Biochemist: The target is acylphosphatase, with this sequence: MPQRIHVMVEGKVQGVFFRDTTRRKALELGICGWVRNVPTGEVEAYLEGSESAIDAMLAWLWEGPPHASVEDVRVISKEQGESEYASFDVVY

The starting nanobody, numbered sequentially along its chain, is: EVQLVESGGGLVQAGESLRLSCAASGSISSILFMGWYRQPPGKQREGVAAIDSDGDIDYAESVKGRFAISKANAKNTVYLQMNSLRPEDTAVYYCKVAVRNSDYWGQGTQVTVSS

The two are predicted to dock like this:
């Protein structure tokens, strides 16, 4: 059952390779979508994948890369439906 | 296919500087990041500095203030200026280019910093 989830990652999460590490993990899990730095200091991501892949990705986001300090992973929206993206990209 | 050409490594004394460069060519129409990783002796490869297509930069905490990454977009080339080098910076440094669904790595260049 494919899911589409929109999240905001809060904490010390920029300048620590969060975006590149998120991309690599998403590719490993077969997740499509995007990730970006938000000007206010958060990392924003849109994730599309199976329910199990999304669950694994969310658990990973709470850890983050080394030297990140994740304070919250906030789910903005969650939908079910076919994937809108064919890859996982860093956007701006 | 992406081809990477690295240069700039070597042996230096603590406190000195080196500059690494890496030029990317080939199928490079959607580069997401270009940057540098390093593998210290007996340790896992770690990120050093990366710059994305919009100019946003990531640094490892251990190199902030000492290393500077920059790019020349017209040449698809990334540079790493390494100042105030320390013995713990000794590692093989790898250029990385991340494109859609793939990472490409250079051959690696040895940087050795003696005390």
């Amino acid at each position: 059952m494919p899911q589409r989830i929109h999240v905001m990652v809060e904490g010390k999460v920029q300048g620590v390779f969060f975006r590149d590490t998120t991309r690599r993990k998403a590719l490993e899990l077969g997740i499509c979508g995007w990730v970006r730095n938000v000007p206010t200091g958060e990392v924003e991501a849109y994730l599309e994948g199976s329910e199990s892949a999304i669950d694994a990705m969310l658990a990973w986001l709470w850890e983050g890369p080394p030297h990140a300090s994740v304070e919250d992973v906030r789910v903005i929206s969650k939908e079910q439906g076919e994937s809108e993206y064919a890859s996982f990209d860093v956007v701006y | 296919e992406v081809q990477l050409v690295e240069s700039g490594g070597g042996l230096v004394q603590a406190g000195e500087s080196l500059r690494l460069s890496c030029a990317a060519s080939g199928s490079i129409s959607s580069i997401l990041f270009m940057g540098w990783y390093r593998q210290p002796p007996g340790k896992q490869r770690e990120g050093v500095a990366a710059i994305d297509s919009d100019g946003d930069i990531d640094y490892a905490e251990s190199v902030k203030g000492r290393f500077a990454i920059s790019k020349a977009n017209a040449k698809n080339t990334v540079y790493l200026q390494m100042n105030s080098l320390r013995p713990e910076d000794t590692a093989v440094y790898y250029c990385k280019v991340a494109v859609r669904n793939s990472d490409y790595w250079g051959q690696g260049t040895q940087v050795t910093v003696s005390s």

Structural biologist: Every structure and binding outcome here comes from computation rather than measurement.

Biochemist: What happens with F to Y at position 33, in the nanobody's CDR1?

Structural biologist: The modelled interface is essentially unchanged, so the starting design remains the reference. F33 rests against the target's R19, D20 and V90. Tyrosine's hydroxyl adds a hydrogen bond to D20, but the packing on R19 goes, and the two may cancel.

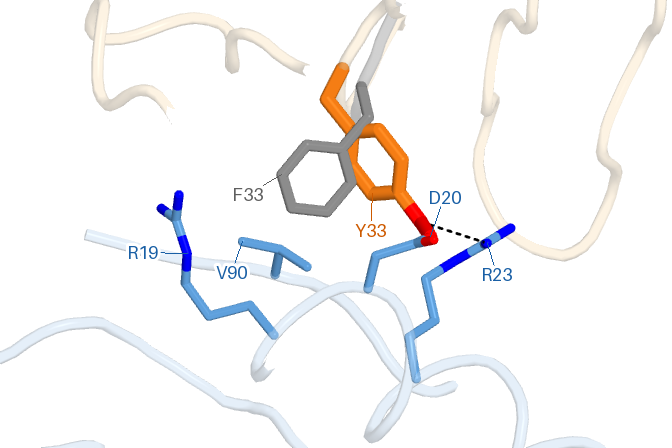
F to Y at position 33 beside target R19, D20, R23 and V90, with the old side chain gray, the new one orange and target residues blue. Here and below, any dashes link polar atoms that lie close in one sampled model; only those that persist from model to model count as bonds in the text.

Biochemist: How about S to R at position 53 and D to L at 58, both in CDR2, with R to P at 100 in CDR3?

Structural biologist: The modelled interface deteriorates, and the mutant has no reliable pose. In the reference, S53 hydrogen-bonds to target Y92 and R100 to target S87, while D58 engages the target's G15, F17 and R19. Leucine cannot keep the salt bridge to R19, though any of these substitutions could be responsible.

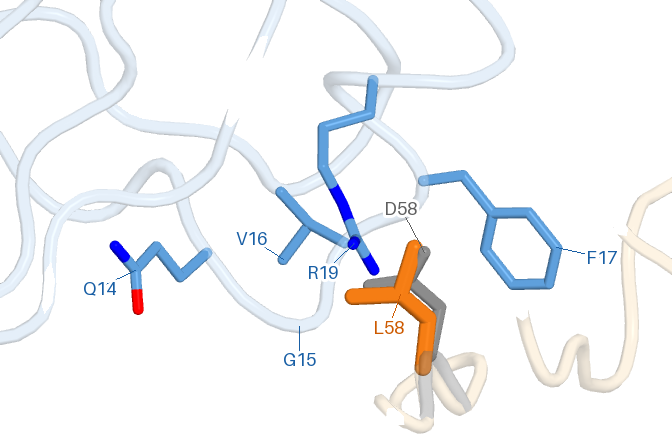
D to L at position 58, overlaid on the reference pose near target G15, V16, F17 and R19.

Biochemist: And S to L at position 53, D to Y at 54 and A to D at 98?

Structural biologist: Again the modelled interface deteriorates, with no dependable placement. The nanobody's S53 and D54 both meet target Y92, while A98 in CDR3 only grazes target D20 and R23. Bulkier residues might crowd Y92, or the new aspartate might repel D20; this mutant cannot separate those possibilities.

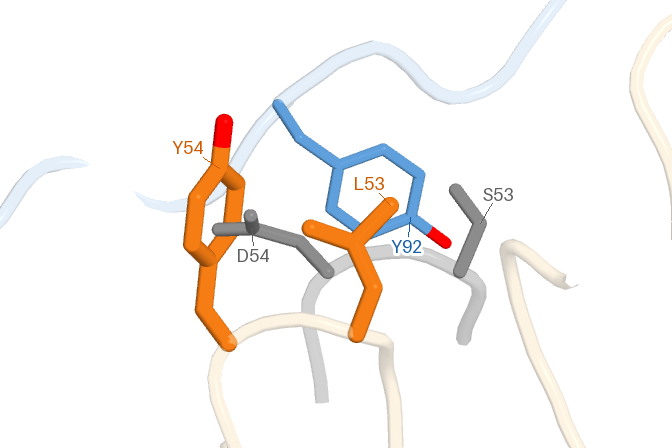
S to L at position 53 and D to Y at 54, beside target Y92.

Biochemist: Suppose F to Y at position 33 comes with S to I at 53 and D to E at 56.

Structural biologist: That combination makes the modelled interface deteriorate, leaving the pose uncertain. Tyrosine alone is neutral, so suspicion falls on the other substitutions or their interplay. Isoleucine cannot keep serine's hydrogen bond to target Y92, and a longer acid at 56 may misplace the salt bridge to target R19.

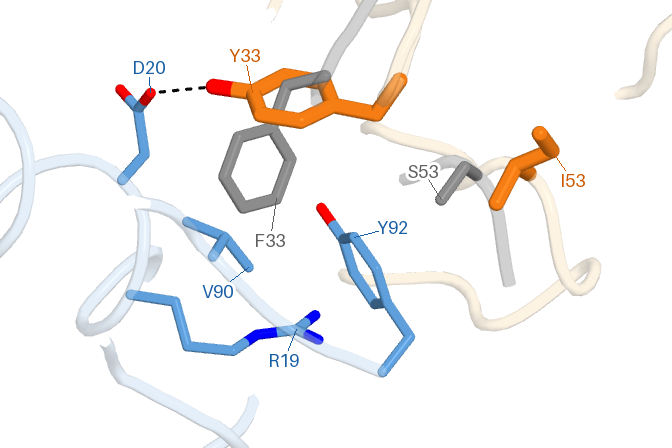
F to Y at position 33 and S to I at 53, with target R19, D20, V90 and Y92.

Biochemist: What does F to R at position 33 do alone?

Structural biologist: The modelled interface improves, and this mutant becomes the reference. Where phenylalanine only packed, arginine forms a salt bridge with target D20 and lies against target Y92. That pairing plausibly outweighs its closeness to the target's positive R19.

The pose also shifts. The nanobody's L32 now reaches Y92, and its D58 comes near the like-charged D20. Its S53 and D54 let go of Y92, and its D56 loses the salt bridge to R19.

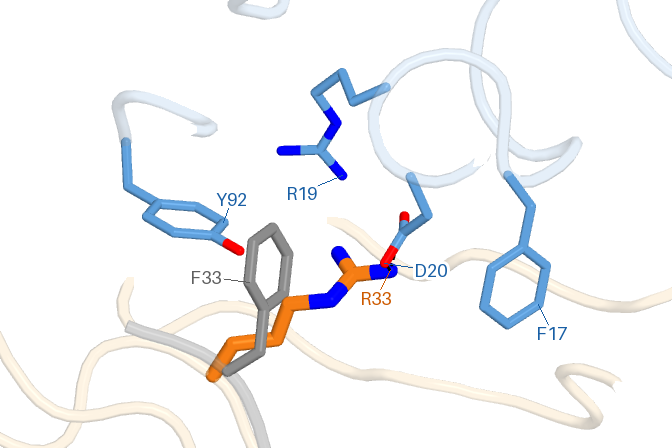
F to R at position 33, with the old binder overlaid on the new pose by target F17, R19, D20 and Y92.

Biochemist: Then what about R to N at position 33?

Structural biologist: The modelled interface deteriorates sharply, and no trustworthy pose emerges. Short, neutral asparagine cannot form the salt bridge to target D20 and probably falls short of target Y92. Polarity alone seems insufficient here.

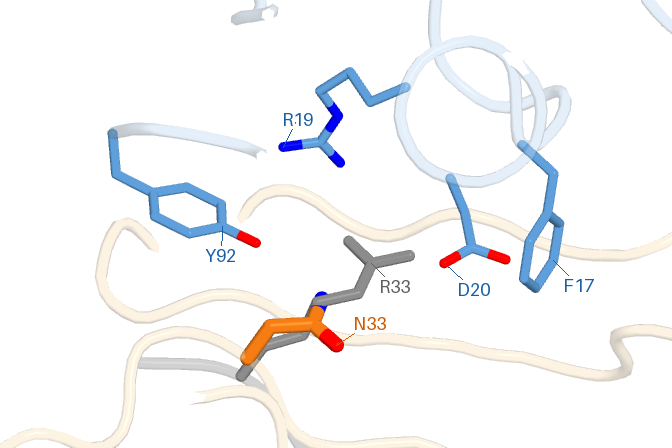
R to N at position 33, near target F17, R19, D20 and Y92.

Biochemist: How does the reference respond to S to I at position 53, D to N at 54 and N to L at 101?

Structural biologist: Its modelled interface improves greatly, so all three substitutions carry forward into a new reference. None of the old residues holds a steady contact. Now I53 packs against target Y92 and N54 just brushes it, while L101 in CDR3 still makes no lasting contact.

A hydrophobic side chain against an aromatic ring is an attractive explanation, but no substitution is isolated. I53 also appears in an earlier mutant that deteriorates, so its value may depend on its neighbours and the shifted pose.

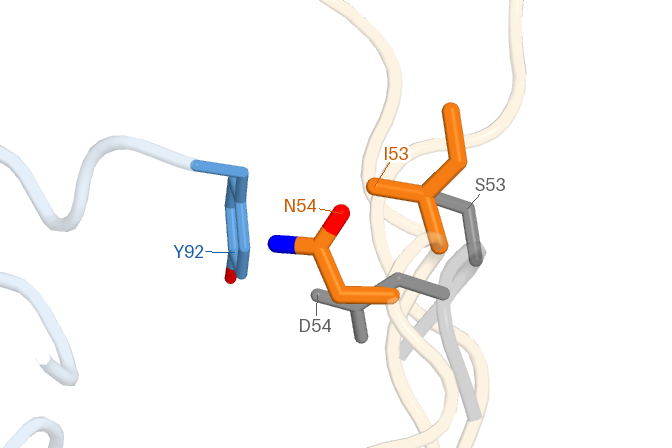
S to I at position 53 and D to N at 54, next to target Y92.

Biochemist: What follows from D to N at position 52, I to L at 57 and D to E at 58?

Structural biologist: A large deterioration of the modelled interface, with no settled pose. The reference's D52 and D58 both form salt bridges with target R19, and D58 also hydrogen-bonds to the target backbone at G15, V16 and F17. I57 hardly reaches target G15. Conservative as these substitutions look, they remove one charge and reposition another, which may disrupt that network.

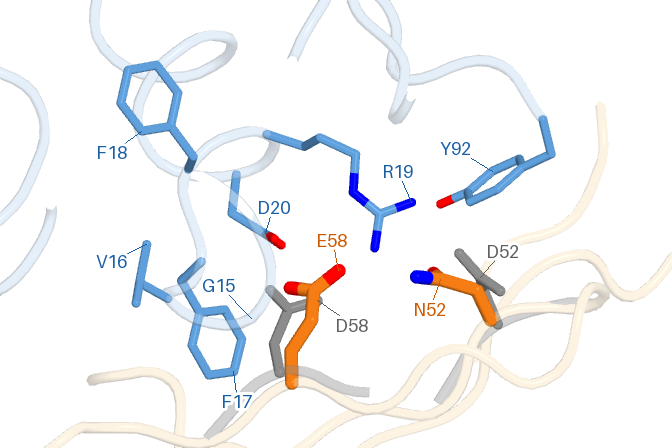
D to N at position 52 and D to E at 58, overlaid on the reference pose near target G15, V16, F17, R19 and Y92.

Biochemist: And Y to P at position 59, in CDR2?

Structural biologist: The modelled interface deteriorates severely, and the placement becomes unreliable. The nanobody's Y59 makes a backbone-to-backbone hydrogen bond with target G15. Proline lacks the amide hydrogen and restricts the chain's shape, either of which could break that link.

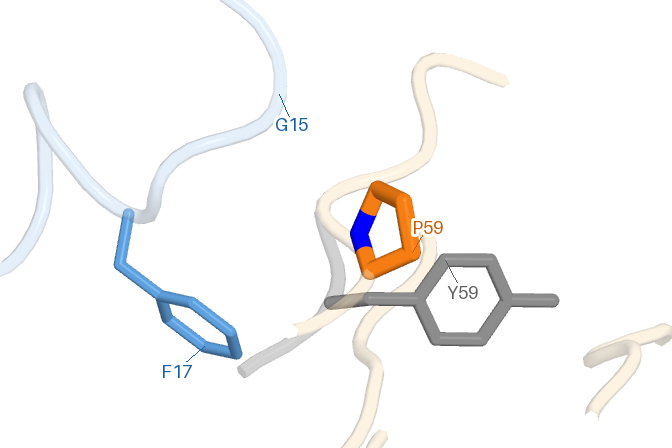
Y to P at position 59, by target G15 and F17.

Biochemist: What about Y to M at position 59?

Structural biologist: The modelled interface holds about level, and the reference stays. Methionine keeps the backbone bond to target G15. Elsewhere, the nanobody's framework Y37 gains packing on target F17, and D58 loses its hydrogen bond to G15. Position 59 apparently needs an ordinary backbone more than an aromatic ring.

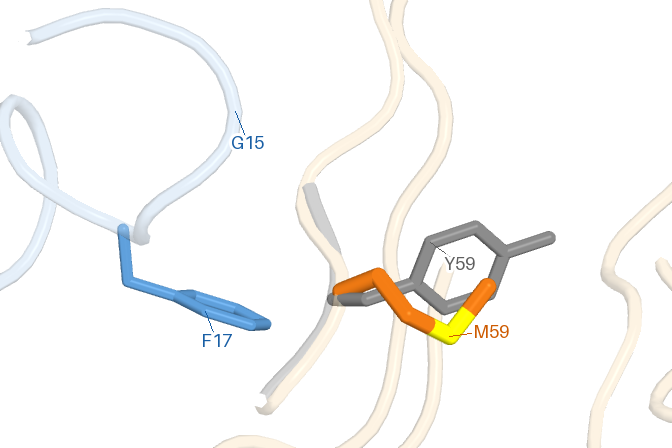
Y to M at position 59, alongside target G15 and F17.

Biochemist: How does D to E at position 58 fare by itself?

Structural biologist: The modelled interface deteriorates markedly. Glutamate retains the salt bridge to target R19, the packing on G15 and F17, and the backbone hydrogen bonds to V16 and F17. It loses the bond to G15 and no longer sits near D20.

Since the M59 mutant loses that same bond harmlessly, the contacts do not explain so large a drop. The extra methylene may simply fit this loop poorly.

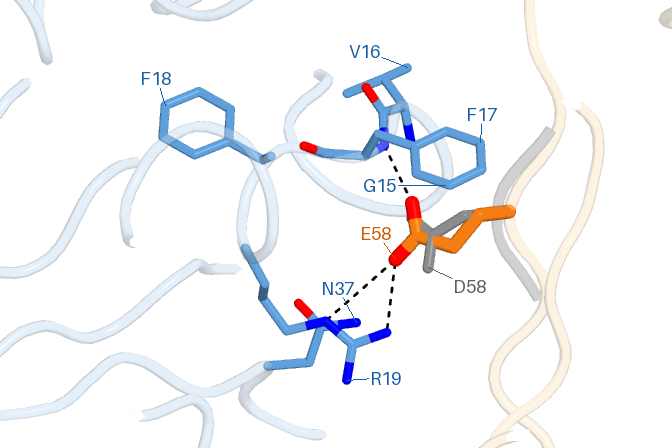
D to E at position 58, among target G15, V16, F17, F18, R19 and N37.

Biochemist: Take L to V at position 32, I to L at 57 and D to L at 58.

Structural biologist: Here the modelled interface deteriorates steeply, without a credible pose. Leucine at 58 can neither hydrogen-bond through its side chain to the target loop nor pair with target R19. That is a likely cause, although the shorter V32 may also lose hold of target Y92.

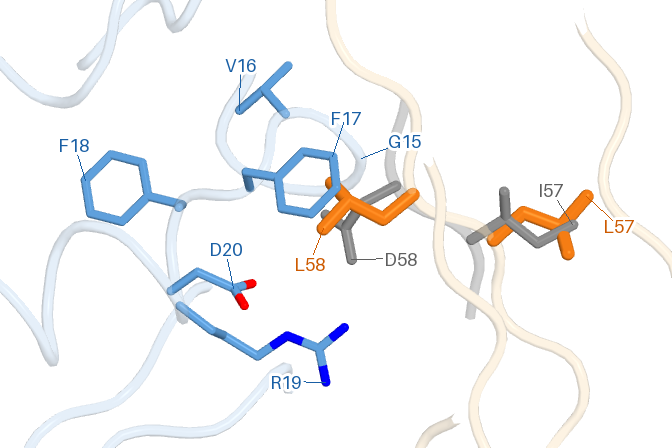
I to L at position 57 and D to L at 58, overlaid on the reference pose along target G15 through D20.

Biochemist: What is the effect of D to M at position 52?

Structural biologist: The modelled interface deteriorates heavily, and the pose is no longer dependable. Aspartate pairs with target R19 while packing on target Y92. Methionine could offer packing but has no charge, which suggests the salt bridge matters.

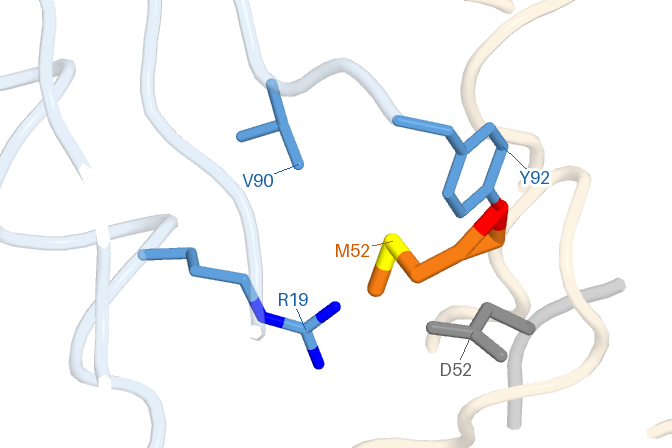
D to M at position 52, near target R19, V90 and Y92.

Biochemist: And L to T at position 32, D to S at 58 and Y to T at 59?

Structural biologist: Together they make the modelled interface deteriorate greatly, with no clear placement. T32 offers target Y92 less hydrophobic surface, and S58 has no charge for target R19. Threonine at 59 could in principle keep the backbone bond to target G15, but the individual effects are unresolved.

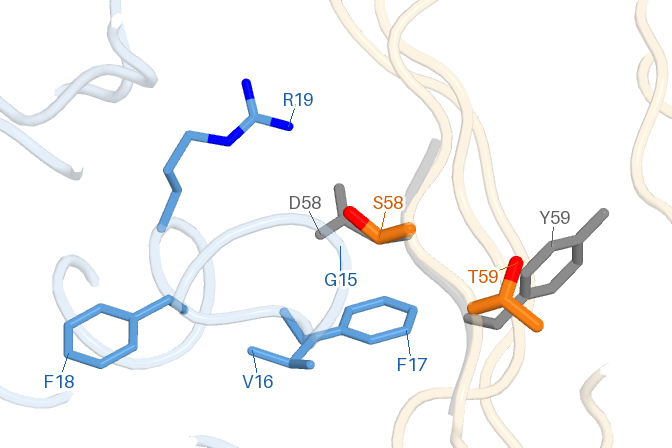
D to S at position 58 and Y to T at 59, beside target G15 through R19.

Biochemist: What about D to L at position 52?

Structural biologist: The modelled interface deteriorates substantially, again lacking a reliable pose. Leucine branches like aspartate but cannot pair with target R19. Taken with methionine, it implies that packing on target Y92 cannot replace the negative charge.

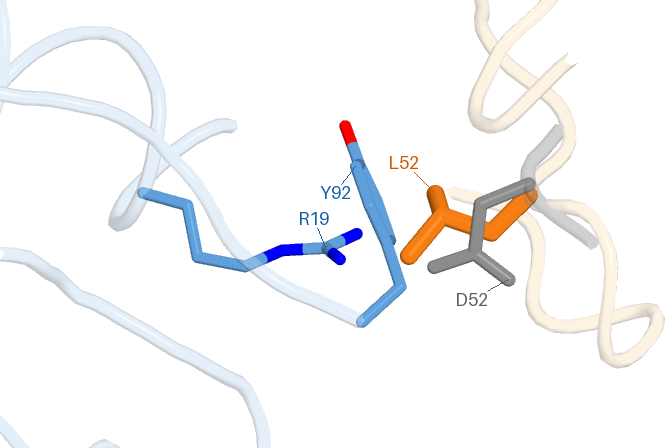
D to L at position 52, overlaid on the reference pose by target R19 and Y92.

Biochemist: Consider R to K at position 33, I to Y at 53 and D to S at 56.

Structural biologist: The result is a major deterioration of the modelled interface, with the pose in doubt. Lysine keeps the charge but lacks arginine's flat guanidinium group for meeting target D20 and Y92. Tyrosine at 53 may crowd Y92, and serine may miss the hydrogen bond that D56 makes to target N37. None can be singled out.

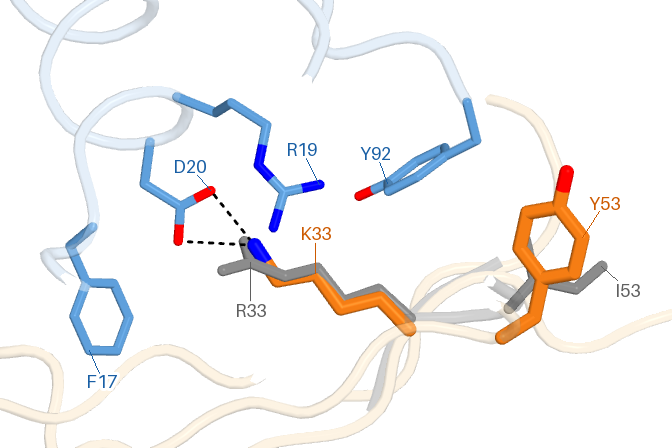
R to K at position 33 and I to Y at 53, with target F17, R19, D20 and Y92.

Biochemist: What happens with R to F at position 33, A to I at 50 and N to L at 54?

Structural biologist: The modelled interface deteriorates by a wide margin. F33 packs on target R19, D20 and V90, giving up arginine's salt bridge. In CDR2, I50 keeps alanine's contact with target F17 and adds D20, while L54 packs more fully on target Y92.

The pose shifts, bringing salt bridges from the nanobody's E61 to target K12 and from its K96 to target D20, though K96 also nears the positive target R23. Meanwhile, nanobody L32, D56 and D58 lose their links to target Y92, N37 and G15, respectively. Losing arginine plausibly contributes, but it is not the only change.

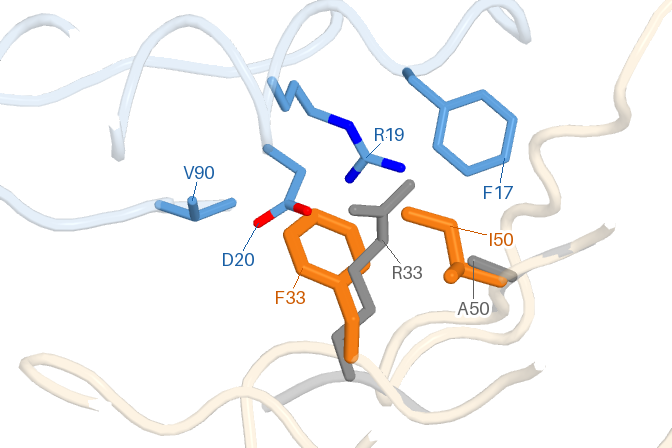
R to F at position 33 and A to I at 50, with the old binder overlaid on the new pose near target F17, R19, D20 and V90.

Biochemist: Which design comes out best overall?

Structural biologist: The one with F to R at position 33, S to I at 53, D to N at 54 and N to L at 101. Its modelled interface is confidently placed and improves greatly on the start.

Its sequence is: EVQLVESGGGLVQAGESLRLSCAASGSISSILRMGWYRQPPGKQREGVAAIDINGDIDYAESVKGRFAISKANAKNTVYLQMNSLRPEDTAVYYCKVAVRLSDYWGQGTQVTVSS

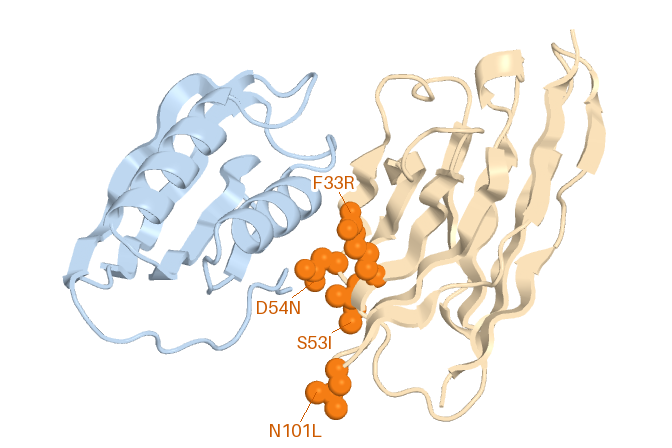
The whole final complex, with the target pale blue, the binder pale orange and side chains that differ from the start as orange spheres.

Biochemist: So what does this target want from a binder?

Structural biologist: The predictions favor complementary charges at the target's helical R19 and D20: aspartates at binder positions 52 and 58 for R19, and arginine at 33 for D20. The target's loop from G15 to F17 suits the short D58 and an ordinary backbone at 59, where tyrosine or methionine serves.

Around target Y92, the favored design supplies hydrophobic L32 and I53, though neither is tested alone. Supporting contacts run from binder Y37 to target D20, A50 to F17, D56 to N37 and E61 to H67.

The predictions argue against asparagine at 33, hydrophobic replacements at 52 and proline at 59. At 58, even keeping the charge with glutamate is disfavored.